# Substitutions in a minibinder against a DUF6664 protein

The target is a DUF6664 domain-containing protein from Bacillota.

Target sequence: MSDQYIPMIERISEEYDESDSNMVLELAATDQEYADLKQQMSELKHQHHFIEKLLEGDGEVQLTAQEHQILNQYFRLYLRADNMERKHIYFRGHTDCFSYLEKIEAFKKE

Starting binder sequence: GPVKIKSEKDIIETIESLKKAVDSSDKISEGEKRFLKSELQLIKQKGIKMLKKYGPLLDFLFNILKRDVEIFVNQ

Modelled complex:
Amino acid sequence: MSDQYIPMIERISEEYDESDSNMVLELAATDQEYADLKQQMSELKHQHHFIEKLLEGDGEVQLTAQEHQILNQYFRLYLRADNMERKHIYFRGHTDCFSYLEKIEAFKKE
Amino acid sequence: GPVKIKSEKDIIETIESLKKAVDSSDKISEGEKRFLKSELQLIKQKGIKMLKKYGPLLDFLFNILKRDVEIFVNQ
Repeated sequence: MSDQYIPMIERISEEYDESDSNMVLELAATDQEYADLKQQMSELKHQHHFIEKLLEGDGEVQLTAQEHQILNQYFRLYLRADNMERKHIYFRGHTDCFSYLEKIEAFKKE
Repeated sequence: GPVKIKSEKDIIETIESLKKAVDSSDKISEGEKRFLKSELQLIKQKGIKMLKKYGPLLDFLFNILKRDVEIFVNQ
């Protein structure tokens, strides 16, 4: 129920979610800074219910100045976590390229 | 400067240089350092296996790798 309900990501690909979940779980298990970011985001959502309503709802939302500041805090945490996820996935692509070459060579020897 | 991969030694030296750059960075988390070094070690091992058959491609791949590591450790 957490941050998997971002509508734009949901509409991109259902099959994509399974592949990305494995890489995100790896990052969460191995990087304390990332784990701390995700925990802080979860705590903000629990402390400030308007965040979940805004992220999952379709209607108009009015924010006070304080709520806007809290939303900005949440968004900055989200962007930092997202940047770490993107760097992890992108860099893994370098290793995957070599793995593909190995698989191609294995098929040729059959 | 650009990497030229002619032998196993070139791969080893390139990867060790990149690992040192990762270690000395103050721009990435300790988890990111561990991840990058682990991936670089895998790339070293796989690259050595591919050297004979994919030499010119390795020049390209290792230069992109070097560029991207340098971006990560300086950003």

Every structure and every effect on binding described here comes from computation rather than experiment.

Variant 1. If the starting binder is edited by Lys46→Gly, it is predicted to bind the target less strongly. Lys46, in the binder's second helix, lies against target Phe98 and Glu102 and forms a salt bridge with the latter. Glycine only grazes Phe98. The loss probably reflects the missing charge and aliphatic stem, and glycine may also loosen the helix. The starting design remains the current lead.

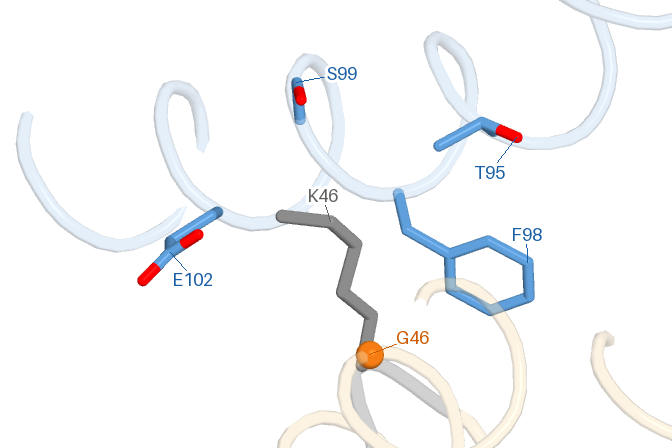
Binder Lys46→Gly beside target Thr95, Phe98, Ser99 and Glu102, with the old side chain in gray, the new residue in orange and target residues in blue. Each close-up shows one of several predicted models, with close polar atoms joined by dashes; the discussion ignores those that don't recur across predictions.

Variant 2. Under Leu40→Val and Lys46→Arg, the predicted affinity moves sharply downward. Binder position 40 makes only glancing contact with target Phe91, before and after. Arg46 stays against target Phe98 but trades the Glu102 salt bridge for a hydrogen bond to target Ser99. Among other shifts, binder Tyr54 loses its hydrogen bond to target Glu105, and binder Leu58 and Leu61 leave target Phe98 and Cys97, respectively. The charge is conserved while the contacts are not, though neither substitution can be blamed alone. Both are dropped.

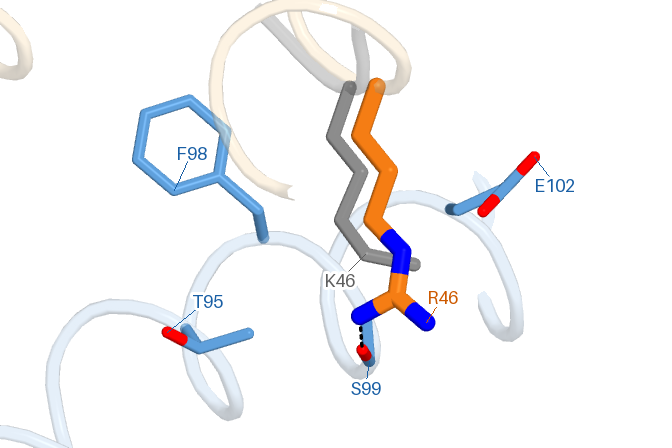
Binder Lys46→Arg beside target Thr95, Phe98, Ser99 and Glu102.

Variant 3. Met50→Phe leaves the binder about as potent at binding the target in the prediction. Met50, a helical turn beyond Lys46, rests on target Leu101, Glu102 and Glu105. Phenylalanine keeps the first two and exchanges Glu105 for target Phe98, while binder Glu39 adds packing against target Thr95. One large nonpolar side chain seems able to stand in for another here. The current lead keeps Met50.

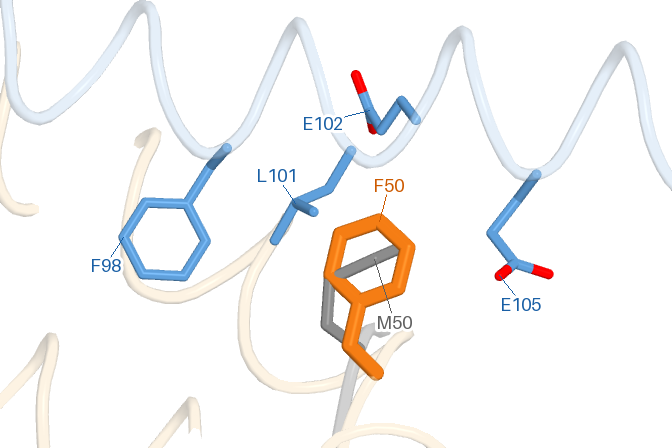
Binder Met50→Phe with target Phe98, Leu101, Glu102 and Glu105.

Variant 4. Glu32→Asp with Leu57→Phe registers a large drop in predicted affinity. Binder Glu32 forms a salt bridge with target Lys87, touches target Met84 and makes a backbone hydrogen bond to target Asp31. The shorter aspartate retains only a faint contact with Lys87, and binder Ser29, in the adjoining loop, loses its hold on target Asp31 and Glu33. Binder position 57 meets target Leu101 with either side chain. The lost contacts cluster around position 32, but the two effects are not separated. Neither substitution is kept.

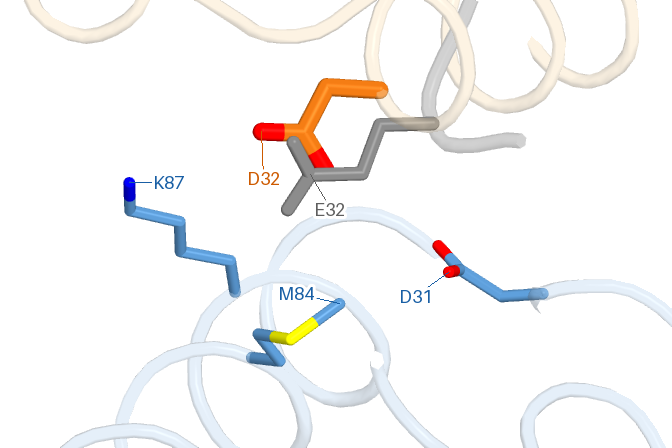
Binder Glu32→Asp with target Asp31, Met84 and Lys87.

Variant 5. Once Ile43→Tyr and Phe72→Leu are introduced, the modelled interaction weakens greatly. Tyr43 meets the same target residues as isoleucine, His94, Thr95 and Phe98, but brings more bulk. Near the binder's C-terminus, Leu72 keeps target Lys87 and Phe91 but no longer covers Tyr90. Binder Glu32, Glu39 and Lys46 each lose a contact too, suggesting that the changed shapes shift the fit along the interface. The current lead is unchanged.

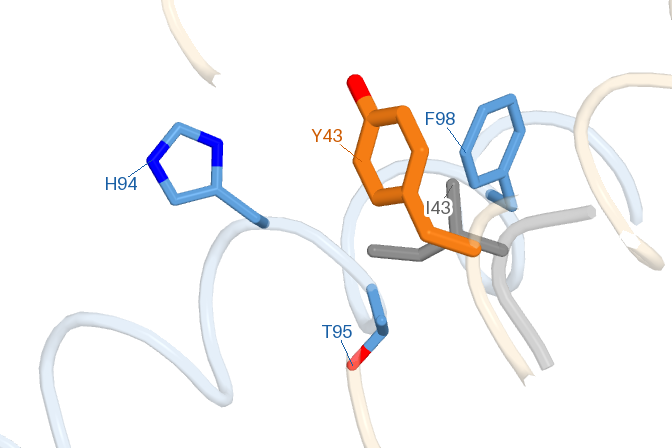
Binder Ile43→Tyr with target His94, Thr95 and Phe98.

Variant 6. If the binder is edited by Lys49→Arg, it is expected to bind about as strongly. Both side chains reach from the second helix to form a salt bridge with target Glu102. That is the position's only steady contact, so a positive charge on a long side chain may be all it needs. Lys49 stays.

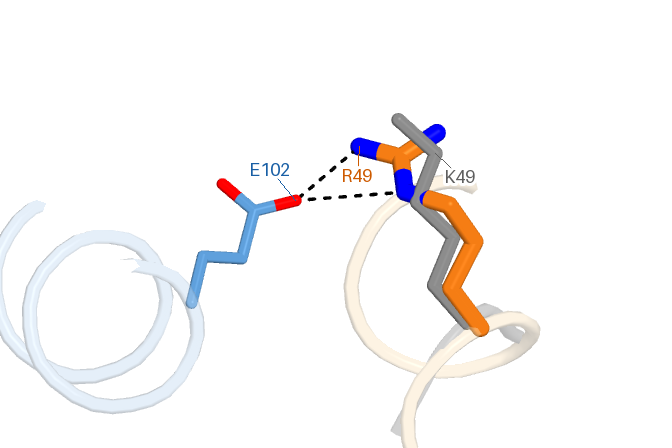
Binder Lys49→Arg beside target Glu102.

Variant 7. Under Leu58→Tyr and Phe72→Asp, the computed affinity falls steeply. In the current lead, Leu58 sits against target Phe98, and Phe72 against target Lys87, Tyr90 and Phe91. The variant cannot be placed reliably on the target, so its contacts are unknown. A small carboxylate is plausibly a poor partner for aromatic rings, and tyrosine may crowd Phe98. Both substitutions are discarded.

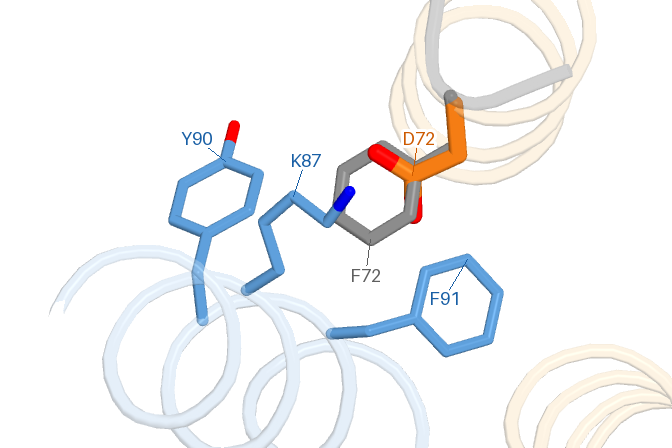
Binder Phe72→Asp, laid onto the current lead's pose, with target Lys87, Tyr90 and Phe91.

Variant 8. Met50→His is predicted to render the binder less potent at binding the target. Histidine keeps target Leu101 and Glu102 and loses Glu105, as phenylalanine does, but gains no packing against target Phe98. Binder Lys46, Tyr54 and Leu57 also lose packing against target Glu102, Glu105 and Leu101, respectively. A smaller, more polar ring apparently fills this site less well. Met50 is retained.

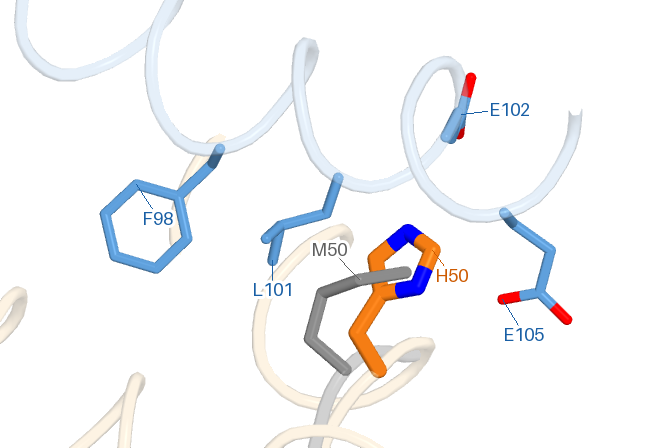
Binder Met50→His with target Phe98, Leu101, Glu102 and Glu105.

Variant 9. For Lys46→Phe, predicted affinity is down by a wide margin. No dependable binding arrangement emerges. Phenylalanine might seem a match for target Phe98, but it cannot replace the lysine's salt bridge to target Glu102. Together with the glycine result, this suggests that position 46 needs both a flexible stem and a well-placed positive charge. The current lead keeps Lys46.

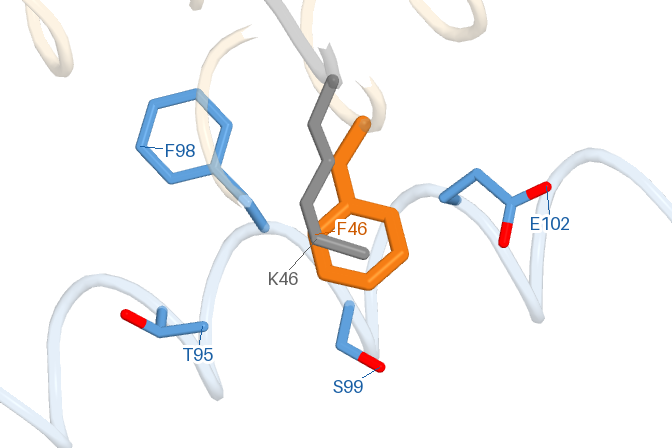
Binder Lys46→Phe beside target Thr95, Phe98, Ser99 and Glu102.

Variant 10. Once Leu36→Ala is introduced, the predicted interaction strengthens. Position 36, early in the binder's second helix, touches target Phe91 with either side chain. Elsewhere, binder Leu65 loses its packing against Phe91, and binder Phe72 against target Tyr90, so the contacts do not explain the gain. Alanine favors helices and may leave the Phe91 ring more room. This variant becomes the current lead.

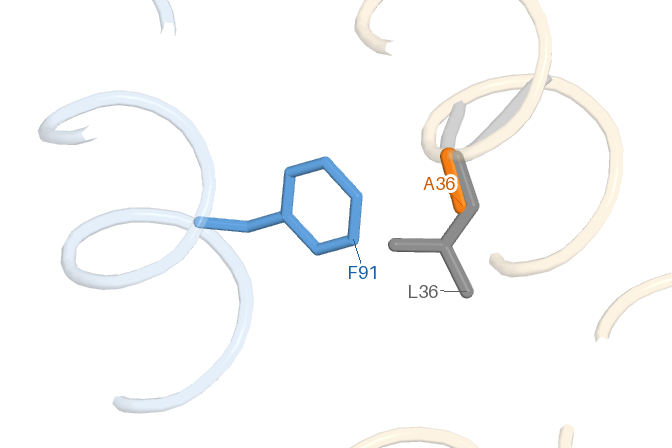
Binder Leu36→Ala beside target Phe91.

Variant 11. If the current lead, now carrying Ala36, is edited by Glu39→Gln and Lys46→Arg, it is predicted to bind far less strongly. Binder Glu39 lies against target Phe91 and Arg92, with a salt bridge to Arg92 and a hydrogen bond to Thr95. Glutamine removes that charge, and Arg46 may again miss target Glu102, as in variant 2. Two salt bridges could therefore be lost, but the modelled complex is too uncertain to confirm it. Neither substitution is carried forward.

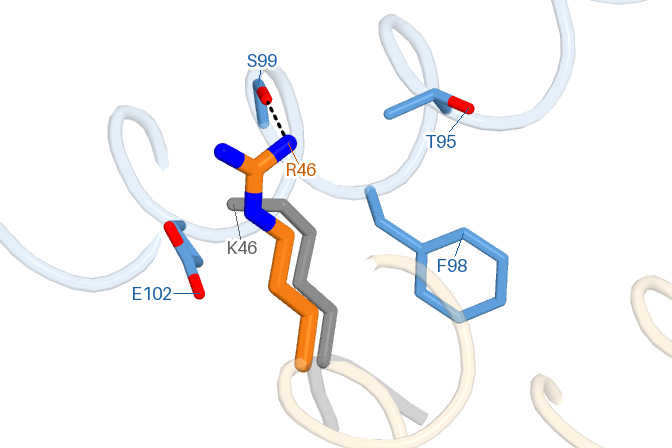
Binder Lys46→Arg with target Thr95, Phe98, Ser99 and Glu102.

Variant 12. Under Gly31→Ser, the predicted affinity moves far downward. Binder Gly31, near the start of the second helix, just brushes target Thr30 and Asp31. Serine presses against Asp31, while binder Ser29 and Glu32 lose their hydrogen bonds to that residue and Ser29 also leaves target Glu33. Even a small side chain seems to obstruct the close approach these bonds need. Gly31 stays.

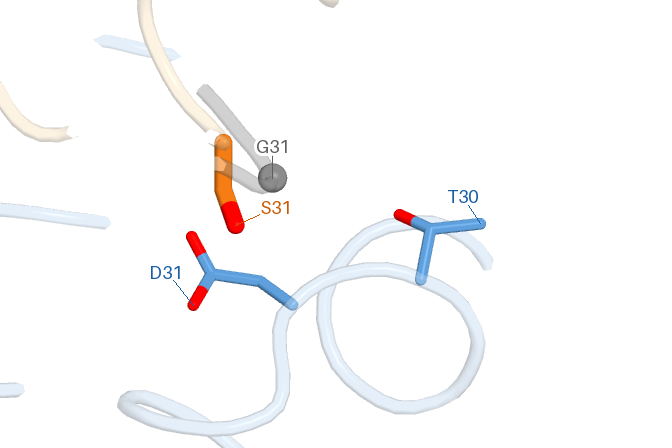
Binder Gly31→Ser beside target Thr30 and Asp31.

Variant 13. Ile43→Glu with Gln75→Thr renders the binder much less potent in predicted binding. Ile43 nestles against target His94, Thr95 and Phe98, whereas the binder's terminal Gln75 only skims target Asn83 and Lys87. The variant has no trustworthy placement. Putting a charge into the packed site at position 43 is the likelier cause, though the pair does not isolate it. Both are dropped.

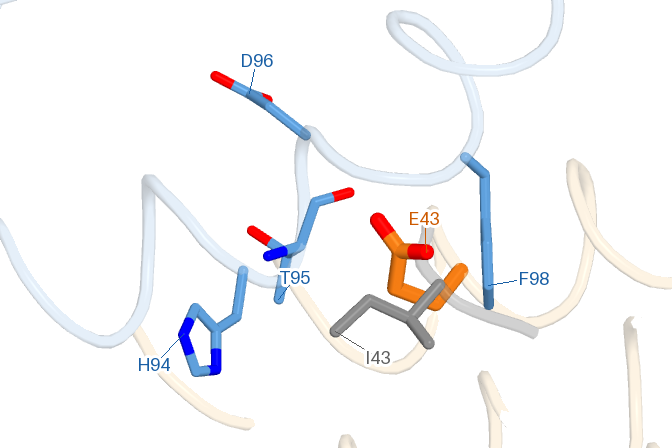
Binder Ile43→Glu with target His94, Thr95, Asp96 and Phe98.

Variant 14. Glu39→Met with Leu65→Ile registers a steep fall in computed affinity. Methionine cannot reproduce the glutamate's salt bridge to target Arg92 and is a poor hydrogen-bond partner for target Thr95. Binder Leu65 rests on target His94, where a β-branched isoleucine may fit differently. Either could contribute, and there is no reliable model of the new contacts. The current lead stands.

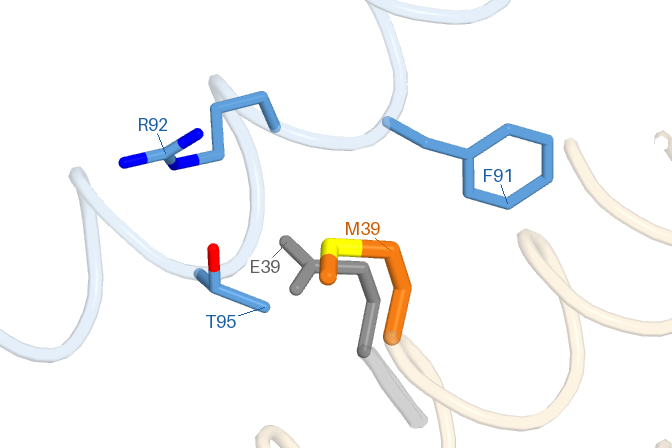
Binder Glu39→Met with target Phe91, Arg92 and Thr95.

Variant 15. Once Gly31→Glu and Phe35→Tyr are introduced, the predicted interaction weakens severely. Glutamate adds bulk and negative charge beside target Asp31, where even serine is disfavored. Binder Phe35 lies against target His88, Phe91 and Arg92, and an added hydroxyl may be hard to accommodate there. These are inferences from the current lead, since the variant's position on the target is unresolved. Neither substitution is kept.

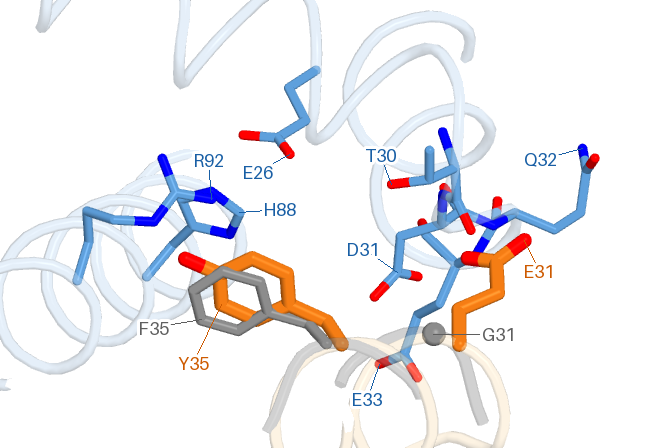
Binder Gly31→Glu and Phe35→Tyr, laid onto the current lead's pose, with target residues including Thr30, Asp31, His88 and Arg92.

Variant 16. If the binder is edited by Glu16→Lys and Glu32→Ser, it is expected to bind more strongly. Position 16, in the first helix, has no lasting target contact in either form. Ser32 gives up target Met84 and the Lys87 salt bridge, but keeps the backbone hydrogen bond to target Asp31 and adds hydrogen bonds to Asp31 and His88. Binder Phe35, Ile64 and Arg67 gain contacts with target Met23, His94 and Tyr90, respectively, while binder Leu57 leaves target Leu101. Serine's short-range bonds offer a plausible explanation, although the charge reversal at position 16 may also contribute. Both substitutions join Ala36 in the current lead.

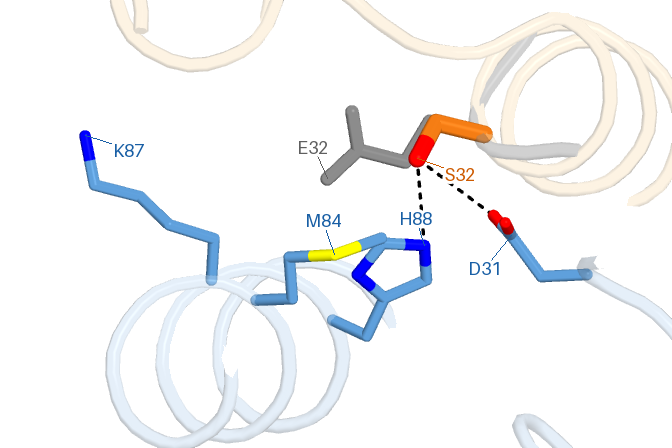
Binder Glu32→Ser with target Asp31, Met84, Lys87 and His88.

Variant 17. Under Phe72→Gln, the modelled affinity drops sharply. In the current lead, Phe72 covers target Lys87, His88 and Phe91, and with glutamine no well-defined complex is obtained. A flexible polar amide probably cannot replace the ring's broad nonpolar face. Phe72 is retained.

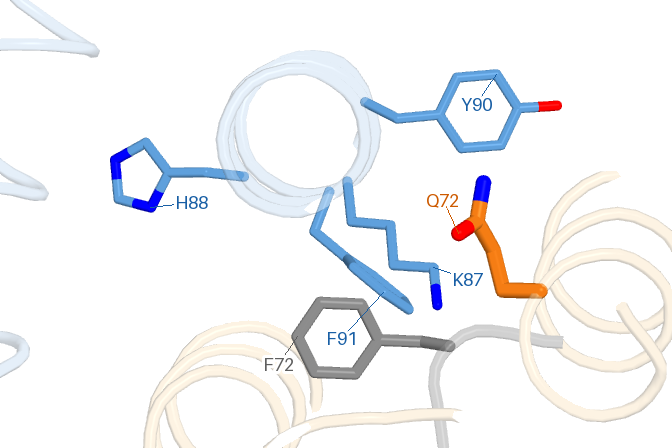
Binder Phe72→Gln with target Lys87, His88, Tyr90 and Phe91.

The best design overall is variant 16, which carries Glu16→Lys, Glu32→Ser and Leu36→Ala. It is predicted to bind more strongly than the starting binder, and its interface is modelled with confidence.

Final binder sequence: GPVKIKSEKDIIETIKSLKKAVDSSDKISEGSKRFAKSELQLIKQKGIKMLKKYGPLLDFLFNILKRDVEIFVNQ

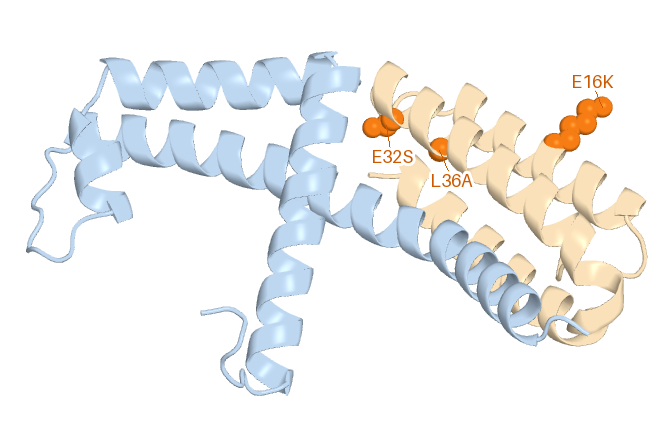
The whole final complex, with the target in pale blue, the binder in pale orange and the side chains that differ from the start as orange spheres.

The predictions favor a binder that covers the target's helical face around Phe91, His94, Phe98 and Leu101 with nonpolar side chains. Binder Phe35, Ile43, Met50, Leu58, Leu61, Phe62, Leu65 and Phe72 supply much of this cover. Single substitutions support phenylalanine at 72, methionine or phenylalanine over histidine at 50, and the smaller alanine over leucine at 36.

Alongside this patch, the favored designs pair opposite charges: binder Glu39 with target Arg92, binder Lys46 and Lys49 with target Glu102, and binder Lys53 with target Glu105. Position 49 accepts arginine, whereas every variant replacing Lys46 or Glu39 fares worse, although Glu39 is never changed alone. Near target Asp31, the predictions favor glycine at binder position 31 and intact hydrogen bonds from binder Ser29 and the backbone at 32. Serine at 32, tested together with Lys16, fits this network, and the salt bridge to target Lys87 appears dispensable.

The predictions disfavor adding a side chain at binder position 31, removing the charge at 46 and placing polar residues at 50 or 72. On the less direct evidence of paired substitutions, they also disfavor aspartate at 32, a neutral residue at 39, and charge or extra bulk at 43.